The target is an abnormal spindle-like microcephaly-associated protein ASH domain-containing protein from Comamonadaceae, possibly just one domain of it.

Target sequence: MRCLLPSFRHCVALSALAVACDAHAQSQTYKLQLPLESDSDVVLQDIVVDAKQTRVTLAVKNTTDESFEACAQPTGSPDAFTLKDLGTGTVLPQLSIGGLSFCNVKMDVVKPGRNKLVKITFPPLPAGATRLQLGEANCQPKPDSDMDYWCFKNIVLPAR

Starting 64-residue minibinder: MRVEAVKKGSTPKVYVRIYDEEGRLLASWAIMTSPEVALERVRELVERLRRELGEPVELVIIRE

In silico complex, binder last:
Amino acid sequence: MRCLLPSFRHCVALSALAVACDAHAQSQTYKLQLPLESDSDVVLQDIVVDAKQTRVTLAVKNTTDESFEACAQPTGSPDAFTLKDLGTGTVLPQLSIGGLSFCNVKMDVVKPGRNKLVKITFPPLPAGATRLQLGEANCQPKPDSDMDYWCFKNIVLPAR
Amino acid sequence: MRVEAVKKGSTPKVYVRIYDEEGRLLASWAIMTSPEVALERVRELVERLRRELGEPVELVIIRE
């Protein structure tokens, strides 16, 4: 019995431990704390990358003395978030979003001094991706507008 | 009654202010989403106020 990592006492001697080694999830967390250029109250807090998905966490802060309402574009709409690998041009669609209601359902309130964490999932990044763009509608502003959408234009993942 | 919707540059916020006839601030908040969605919600609010109060309600859209 040849098991490289484990004792072989507990499993199918064959490949149980080899399968466990093969099932090792390569997970990388990037704590970026990157403010949105157009509004520093929106911060790209972290990105978690593994073989199954990419998860982005945004912090939506209220540093004002007034409440604000927020919502997200629905998953599957052309205005939903995308995550683009700038190196290959690959555009990854939003798979899920949590922490904000869809704009067609209701608005969520963020009271003064509070934060709301928004978690967005995407398919896995292309291998070796280091430069990303994250935003609503693939960061494509409407022709008659300066900027209508959230867009983090230049996300740099540090070398691993 | 006067409702102001203020869009400040390229930020993802529309500020909403409601004033009485004497110019006193009655309510203030912001809507953080795309401006088109935010303005649609403000228009819906104004229509609701017009129906429920039975009074004129002025909507002013301000781009700064």

The site offers an exposed strand around target E69, a hydrophobic patch including V42, F68 and W150, and acidic loops. The binder's third strand pairs with that target strand through A30 and M32. Every structure and outcome here is computed, with none measured in a laboratory. Each candidate makes binder substitutions in the parent sequence, the best design so far.

## Candidate 1

Does S10Y/P12E/K13H make a better or a worse binder?

Prediction: A worse binder. In the parent, loop residue S10 grazes target S38, P12 rests against target L36, D39 and W150, and K13 forms a salt bridge with target D39. The variant cannot be placed reliably. Adding negative charge beside an acidic loop may contribute.

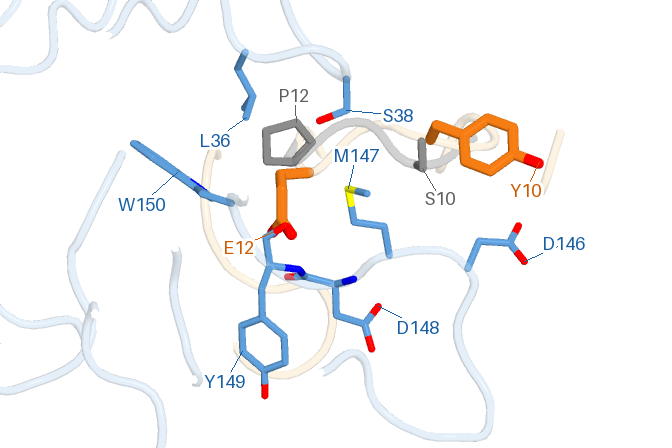
S10Y/P12E overlaid on the parent's pose near target L36, S38 and W150, with old side chains gray, new ones orange and target residues blue. Here and below, any dashes link polar atoms that lie close in one sampled model; some don't hold up in repeat predictions, and the text doesn't count them.

## Candidate 2

Judge the R41Q variant: does binding drop?

Prediction: Yes, it drops. Binder R41, on the helix, lies against target M107, and with glutamine no dependable pose emerges. Arginine's reach or charge probably matters here.

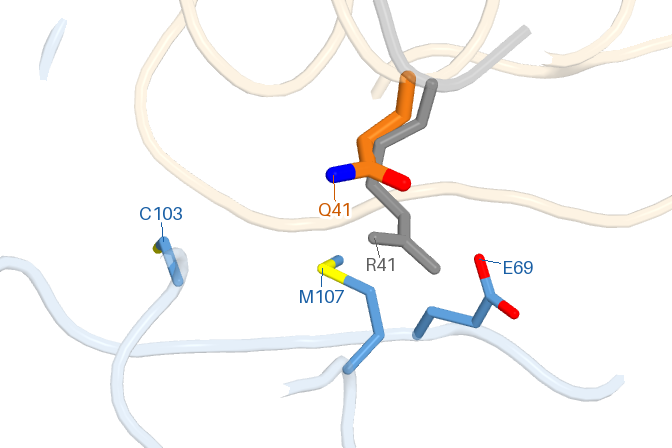
R41Q beside target E69, C103 and M107.

## Candidate 3

How is binding affected by S34N/E40R?

Prediction: It isn't, really. Binder loop position 34 touches target Y149 with either side chain, while helix position 40 has no lasting contact before or after. The parent sequence stays.

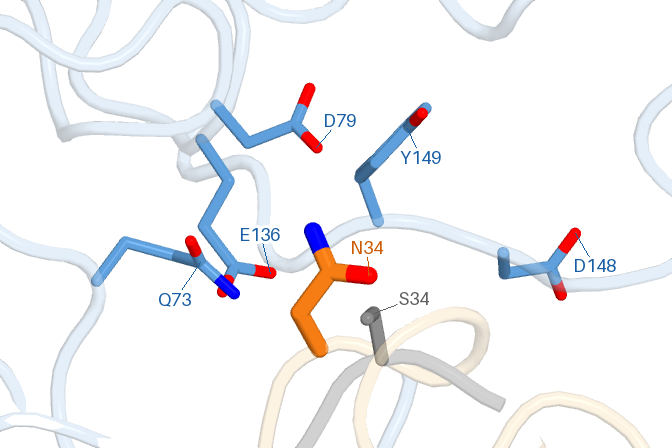
S34N near target Q73 and Y149.

## Candidate 4

What verdict would you give Y15F/W29F?

Prediction: Unfavourable; binding goes down. On the parent's strands, Y15 brushes target E66 and W29 leans on target E69. Both positions stay aromatic, yet the variant's placement is uncertain, suggesting that the hydroxyl, the larger indole ring or both are useful.

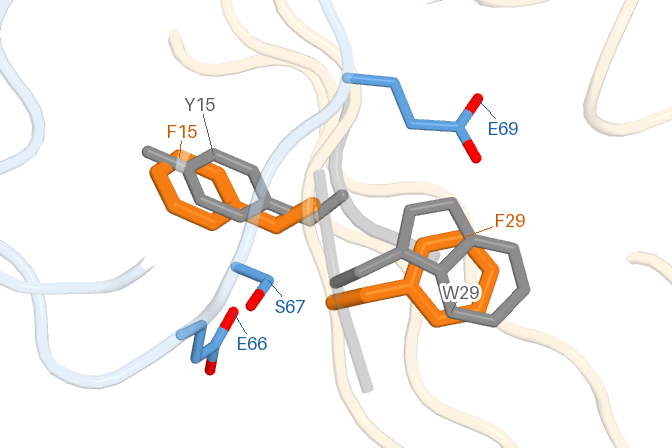
Y15F/W29F with target E66, S67 and E69.

## Candidate 5

Does the T11S variant bind more tightly or more loosely than the parent sequence?

Prediction: More tightly. Threonine in this binder loop only skims target S38, whereas serine settles against target D39 and hydrogen-bonds to it. Shedding a methyl group may let the hydroxyl approach. T11S is carried forward.

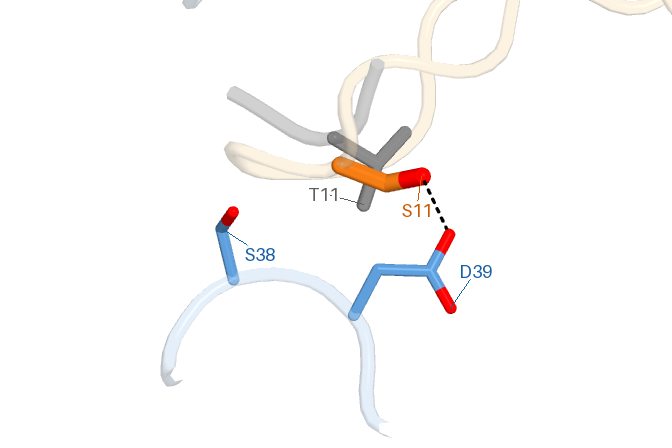
T11S beside target S38 and D39.

## Candidate 6

Would M32R/R41A hurt how this binder sticks?

Prediction: Yes, it is expected to hurt badly. Binder M32 fills the target's V42, F68 and W150 patch, and binder R41 meets target M107. The variant finds no convincing pose. Charge in a hydrophobic patch and a shortened helix side chain could both be costly.

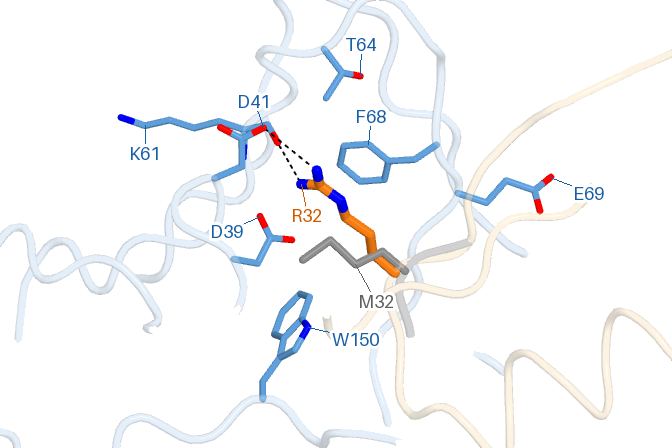
M32R near target D39, F68 and W150.

## Candidate 7

Does W29Q/R63N make a better or a worse binder?

Prediction: A far worse binder. The parent's strand residues W29 and R63 lie against target E69 and D146 respectively, with W29 also forming a hydrogen bond. Smaller amides may cover these acids poorly, though the new arrangement is too uncertain to tell.

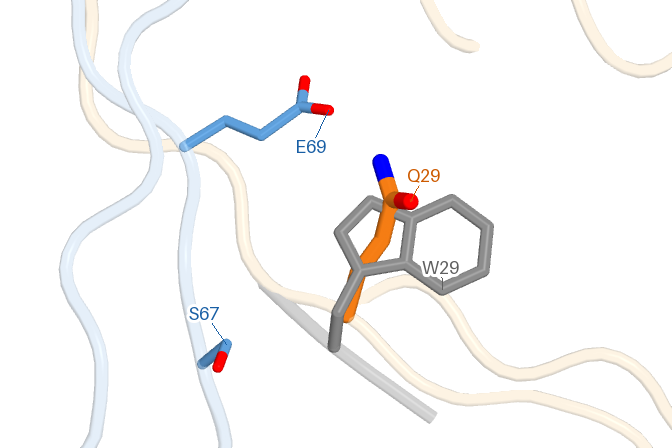
W29Q beside target S67 and E69.

## Candidate 8

Judge the P12I/L39I variant: does binding drop?

Prediction: No, it holds steady. Binder I12 keeps proline's partners and adds target D148, but helix position 39 nearly loses target M147, and binder S11 no longer nestles against target D39. Gains and losses may cancel. Neither substitution is kept.

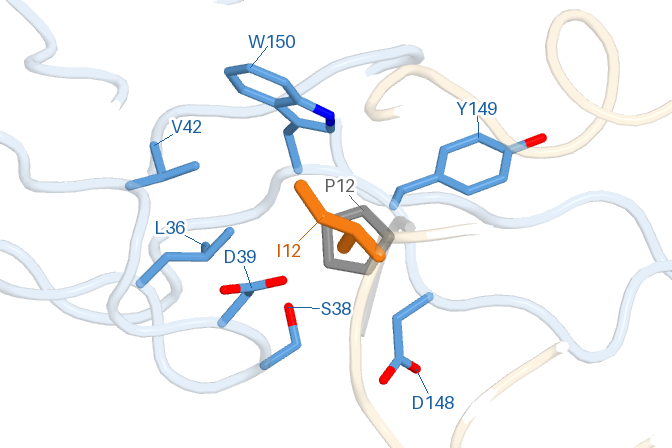
P12I among target L36, D39, D148 and W150.

## Candidate 9

How is binding affected by S10T/M32F/A38V?

Prediction: Very positively. Binder position 10 leaves target S38 for D148, where its hydrogen bonding includes backbone pairing. Binder F32 retains methionine's contacts and also reaches target D39, while binder V38, like the alanine, has no consistent partner. Elsewhere, binder K7 gains a salt bridge to target D146. A better anchored loop and a fuller hydrophobic patch may both help, but their effects are not separated. All three substitutions are carried forward.

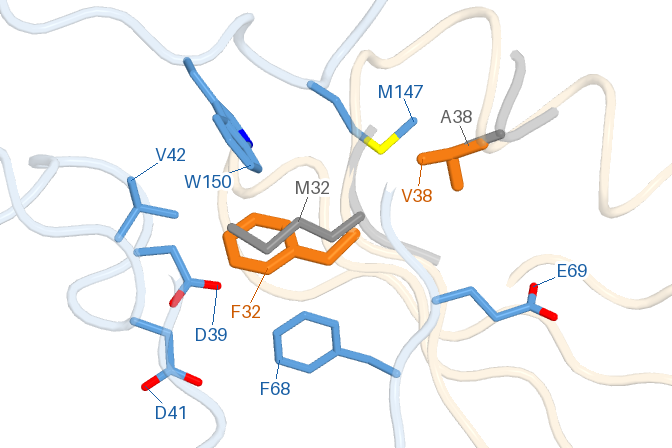
M32F/A38V with target V42, F68, M147 and W150.

## Candidate 10

What verdict would you give W29S?

Prediction: Unfavourable; binding goes down. Tryptophan covers target E69, whereas serine only grazes target E66 and S67. New contacts from binder K7 and Y15 do not compensate. This lone substitution suggests that the broad ring supports the paired strands.

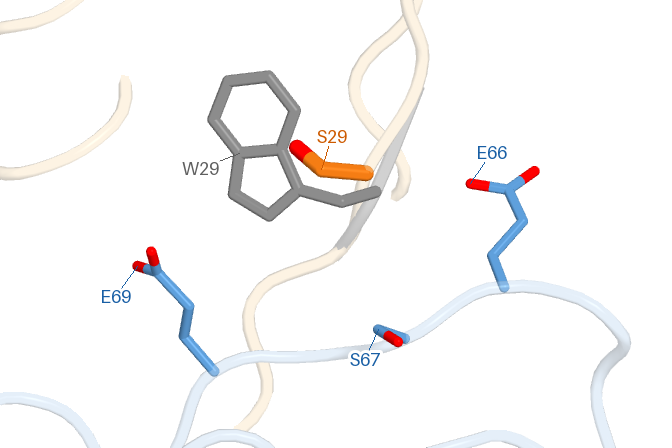
W29S near target E66, S67 and E69.

## Candidate 11

Does T10G/P35M/E36R bind more tightly or more loosely than the parent sequence?

Prediction: Much more loosely. Binder G10 gives up target D148 for S38. On the binder's helix, M35 keeps target M147 but loses D148 and Y149. Binder R36 turns repulsion from target D79 into a salt bridge, but does the reverse at target K142. A weakened hold on the target's D148 loop is a plausible cause.

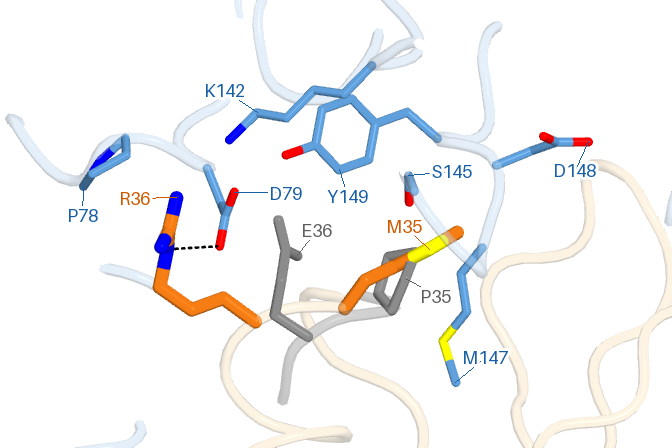
P35M/E36R with target D79, K142, M147 and Y149.

## Candidate 12

Would L39E/E40R hurt how this binder sticks?

Prediction: No, it should actually help. Binder E39 preserves leucine's contact with target M147, adds a hydrogen bond to target S145, and takes over the salt bridge to target K142 from binder E36. Binder position 40 now just reaches target C103, and binder V38 meets target M147. The helix seems better matched to this partly polar loop. Both substitutions are carried forward.

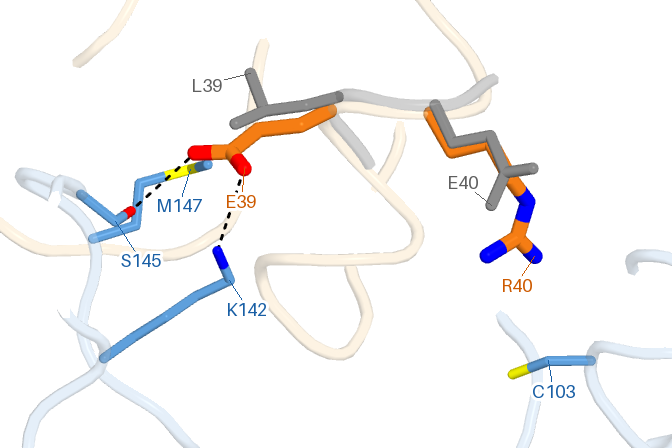
L39E/E40R with target C103, K142, S145 and M147.

## Candidate 13

Does E21D/L45V/R63N make a better or a worse binder?

Prediction: Neither; it stays comparable. Binder positions 21, in a loop, and 45, in the helix, have no stable target contact either way. Binder position 63 loses its salt bridge to target D146, which appears dispensable here. The parent sequence stays.

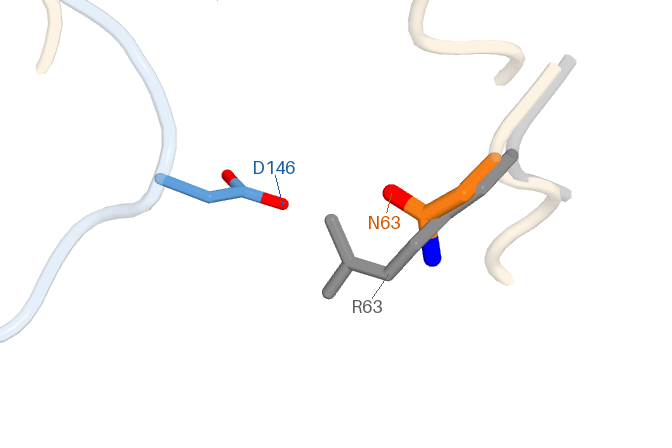
R63N beside target D146.

## Candidate 14

Judge the P35L/E36A/E39D variant: does binding drop?

Prediction: Yes, it drops sharply. Binder L35 gains target S145 but loses K142 and D148, and binder A36 also leaves target K142. At binder position 39, aspartate keeps target M147 but misses K142 and S145, perhaps because it is shorter. Binder T10 loses its hydrogen bonds to target D148 too, suggesting wider disruption.

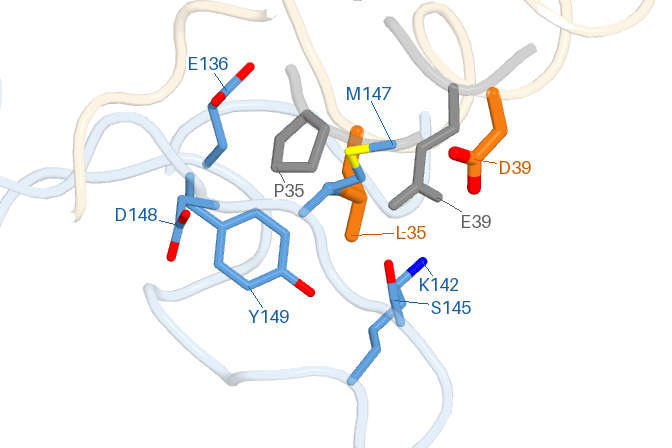
P35L/E39D near target K142, S145, M147 and D148.

## Candidate 15

How is binding affected by G9A?

Prediction: Very negatively. This binder loop position hardly meets the target, skimming its D146 before and D148 after. Yet binder K7 loses its salt bridge to target D146, and binder T10 its hydrogen bonds to target D148. Glycine probably permits a backbone shape that alanine disfavours.

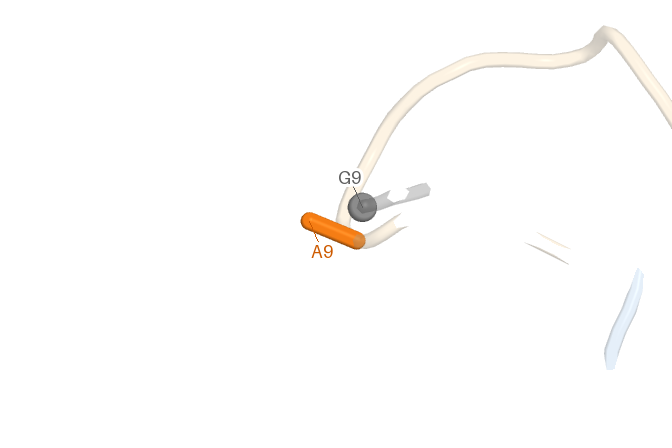
G9A, with no target residue near enough to be drawn.

## Candidate 16

What verdict would you give F32R?

Prediction: Strongly unfavourable; binding goes well down. Arginine keeps the backbone pairing with target E69, still touches target F68 and W150, and forms salt bridges with target D39 and D41. However, it loses target V42, and binder K13 loses its bridge to target D41. New charge pairs apparently cannot replace hydrophobic filling.

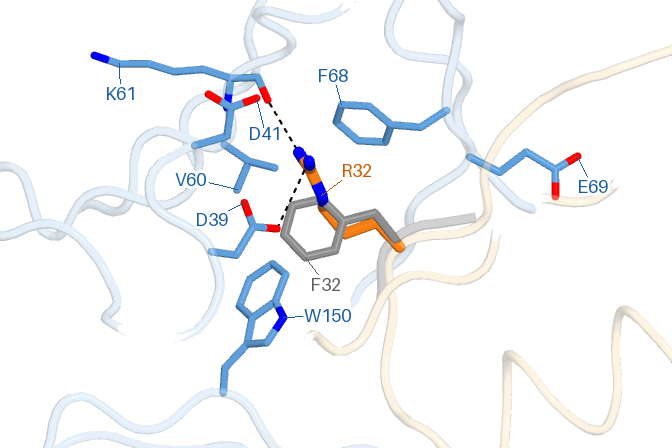
F32R among target D39, D41, F68 and W150.

## Candidate 17

Does P12H/W29H bind more tightly or more loosely than the parent sequence?

Prediction: Much more loosely. Binder H12 gains hydrogen bonds to target E136, D148 and W150 but leaves M147. Binder H29 trades contact with target E69 for a backbone hydrogen bond to target E66, and binder E39 loses its bridge to target K142. The added hydrogen bonds may not repay these losses.

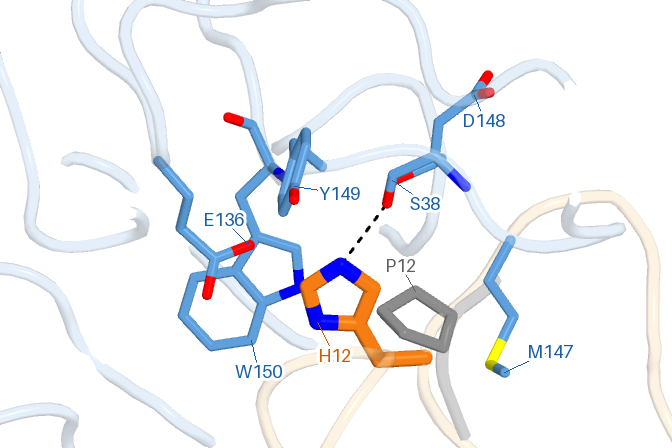
P12H with target E136, M147, D148 and W150.

## What the target wants

The best design carries S10T/T11S/M32F/A38V/L39E/E40R and is predicted to bind far better than the start, with a confidently modelled interface.

Final sequence: MRVEAVKKGTSPKVYVRIYDEEGRLLASWAIFTSPEVVERRVRELVERLRRELGEPVELVIIRE

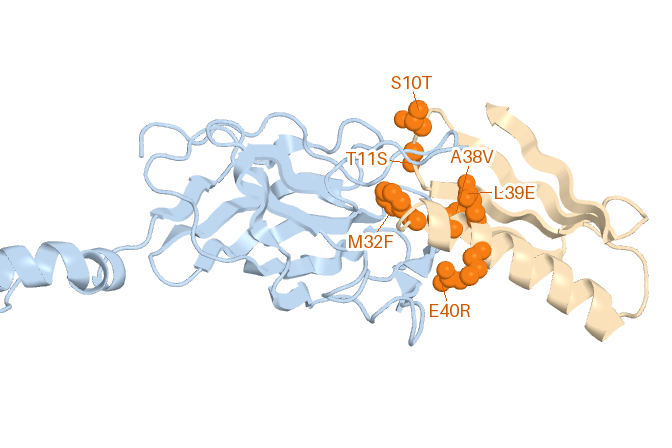
The final complex, with the target pale blue, the binder pale orange and side chains that differ from the start as orange spheres.

The predictions favour a binder strand paired with target S67 and E69, bearing tryptophan at 29 and a large hydrophobic residue such as phenylalanine at 32. In the binder's loop, they favour glycine at 9 and serine at 11, alongside T10 bonded to target D148 and a nonpolar residue at 12. Binder K7 and K13 complement nearby target acids. On the helix, the favoured combination has P35, a glutamate at 39 reaching target K142 and S145, and arginine at 41.

They disfavour shrinking binder W29 or R41, putting arginine at 32, adding a side chain at 9, and gaining polar contacts at the expense of close packing.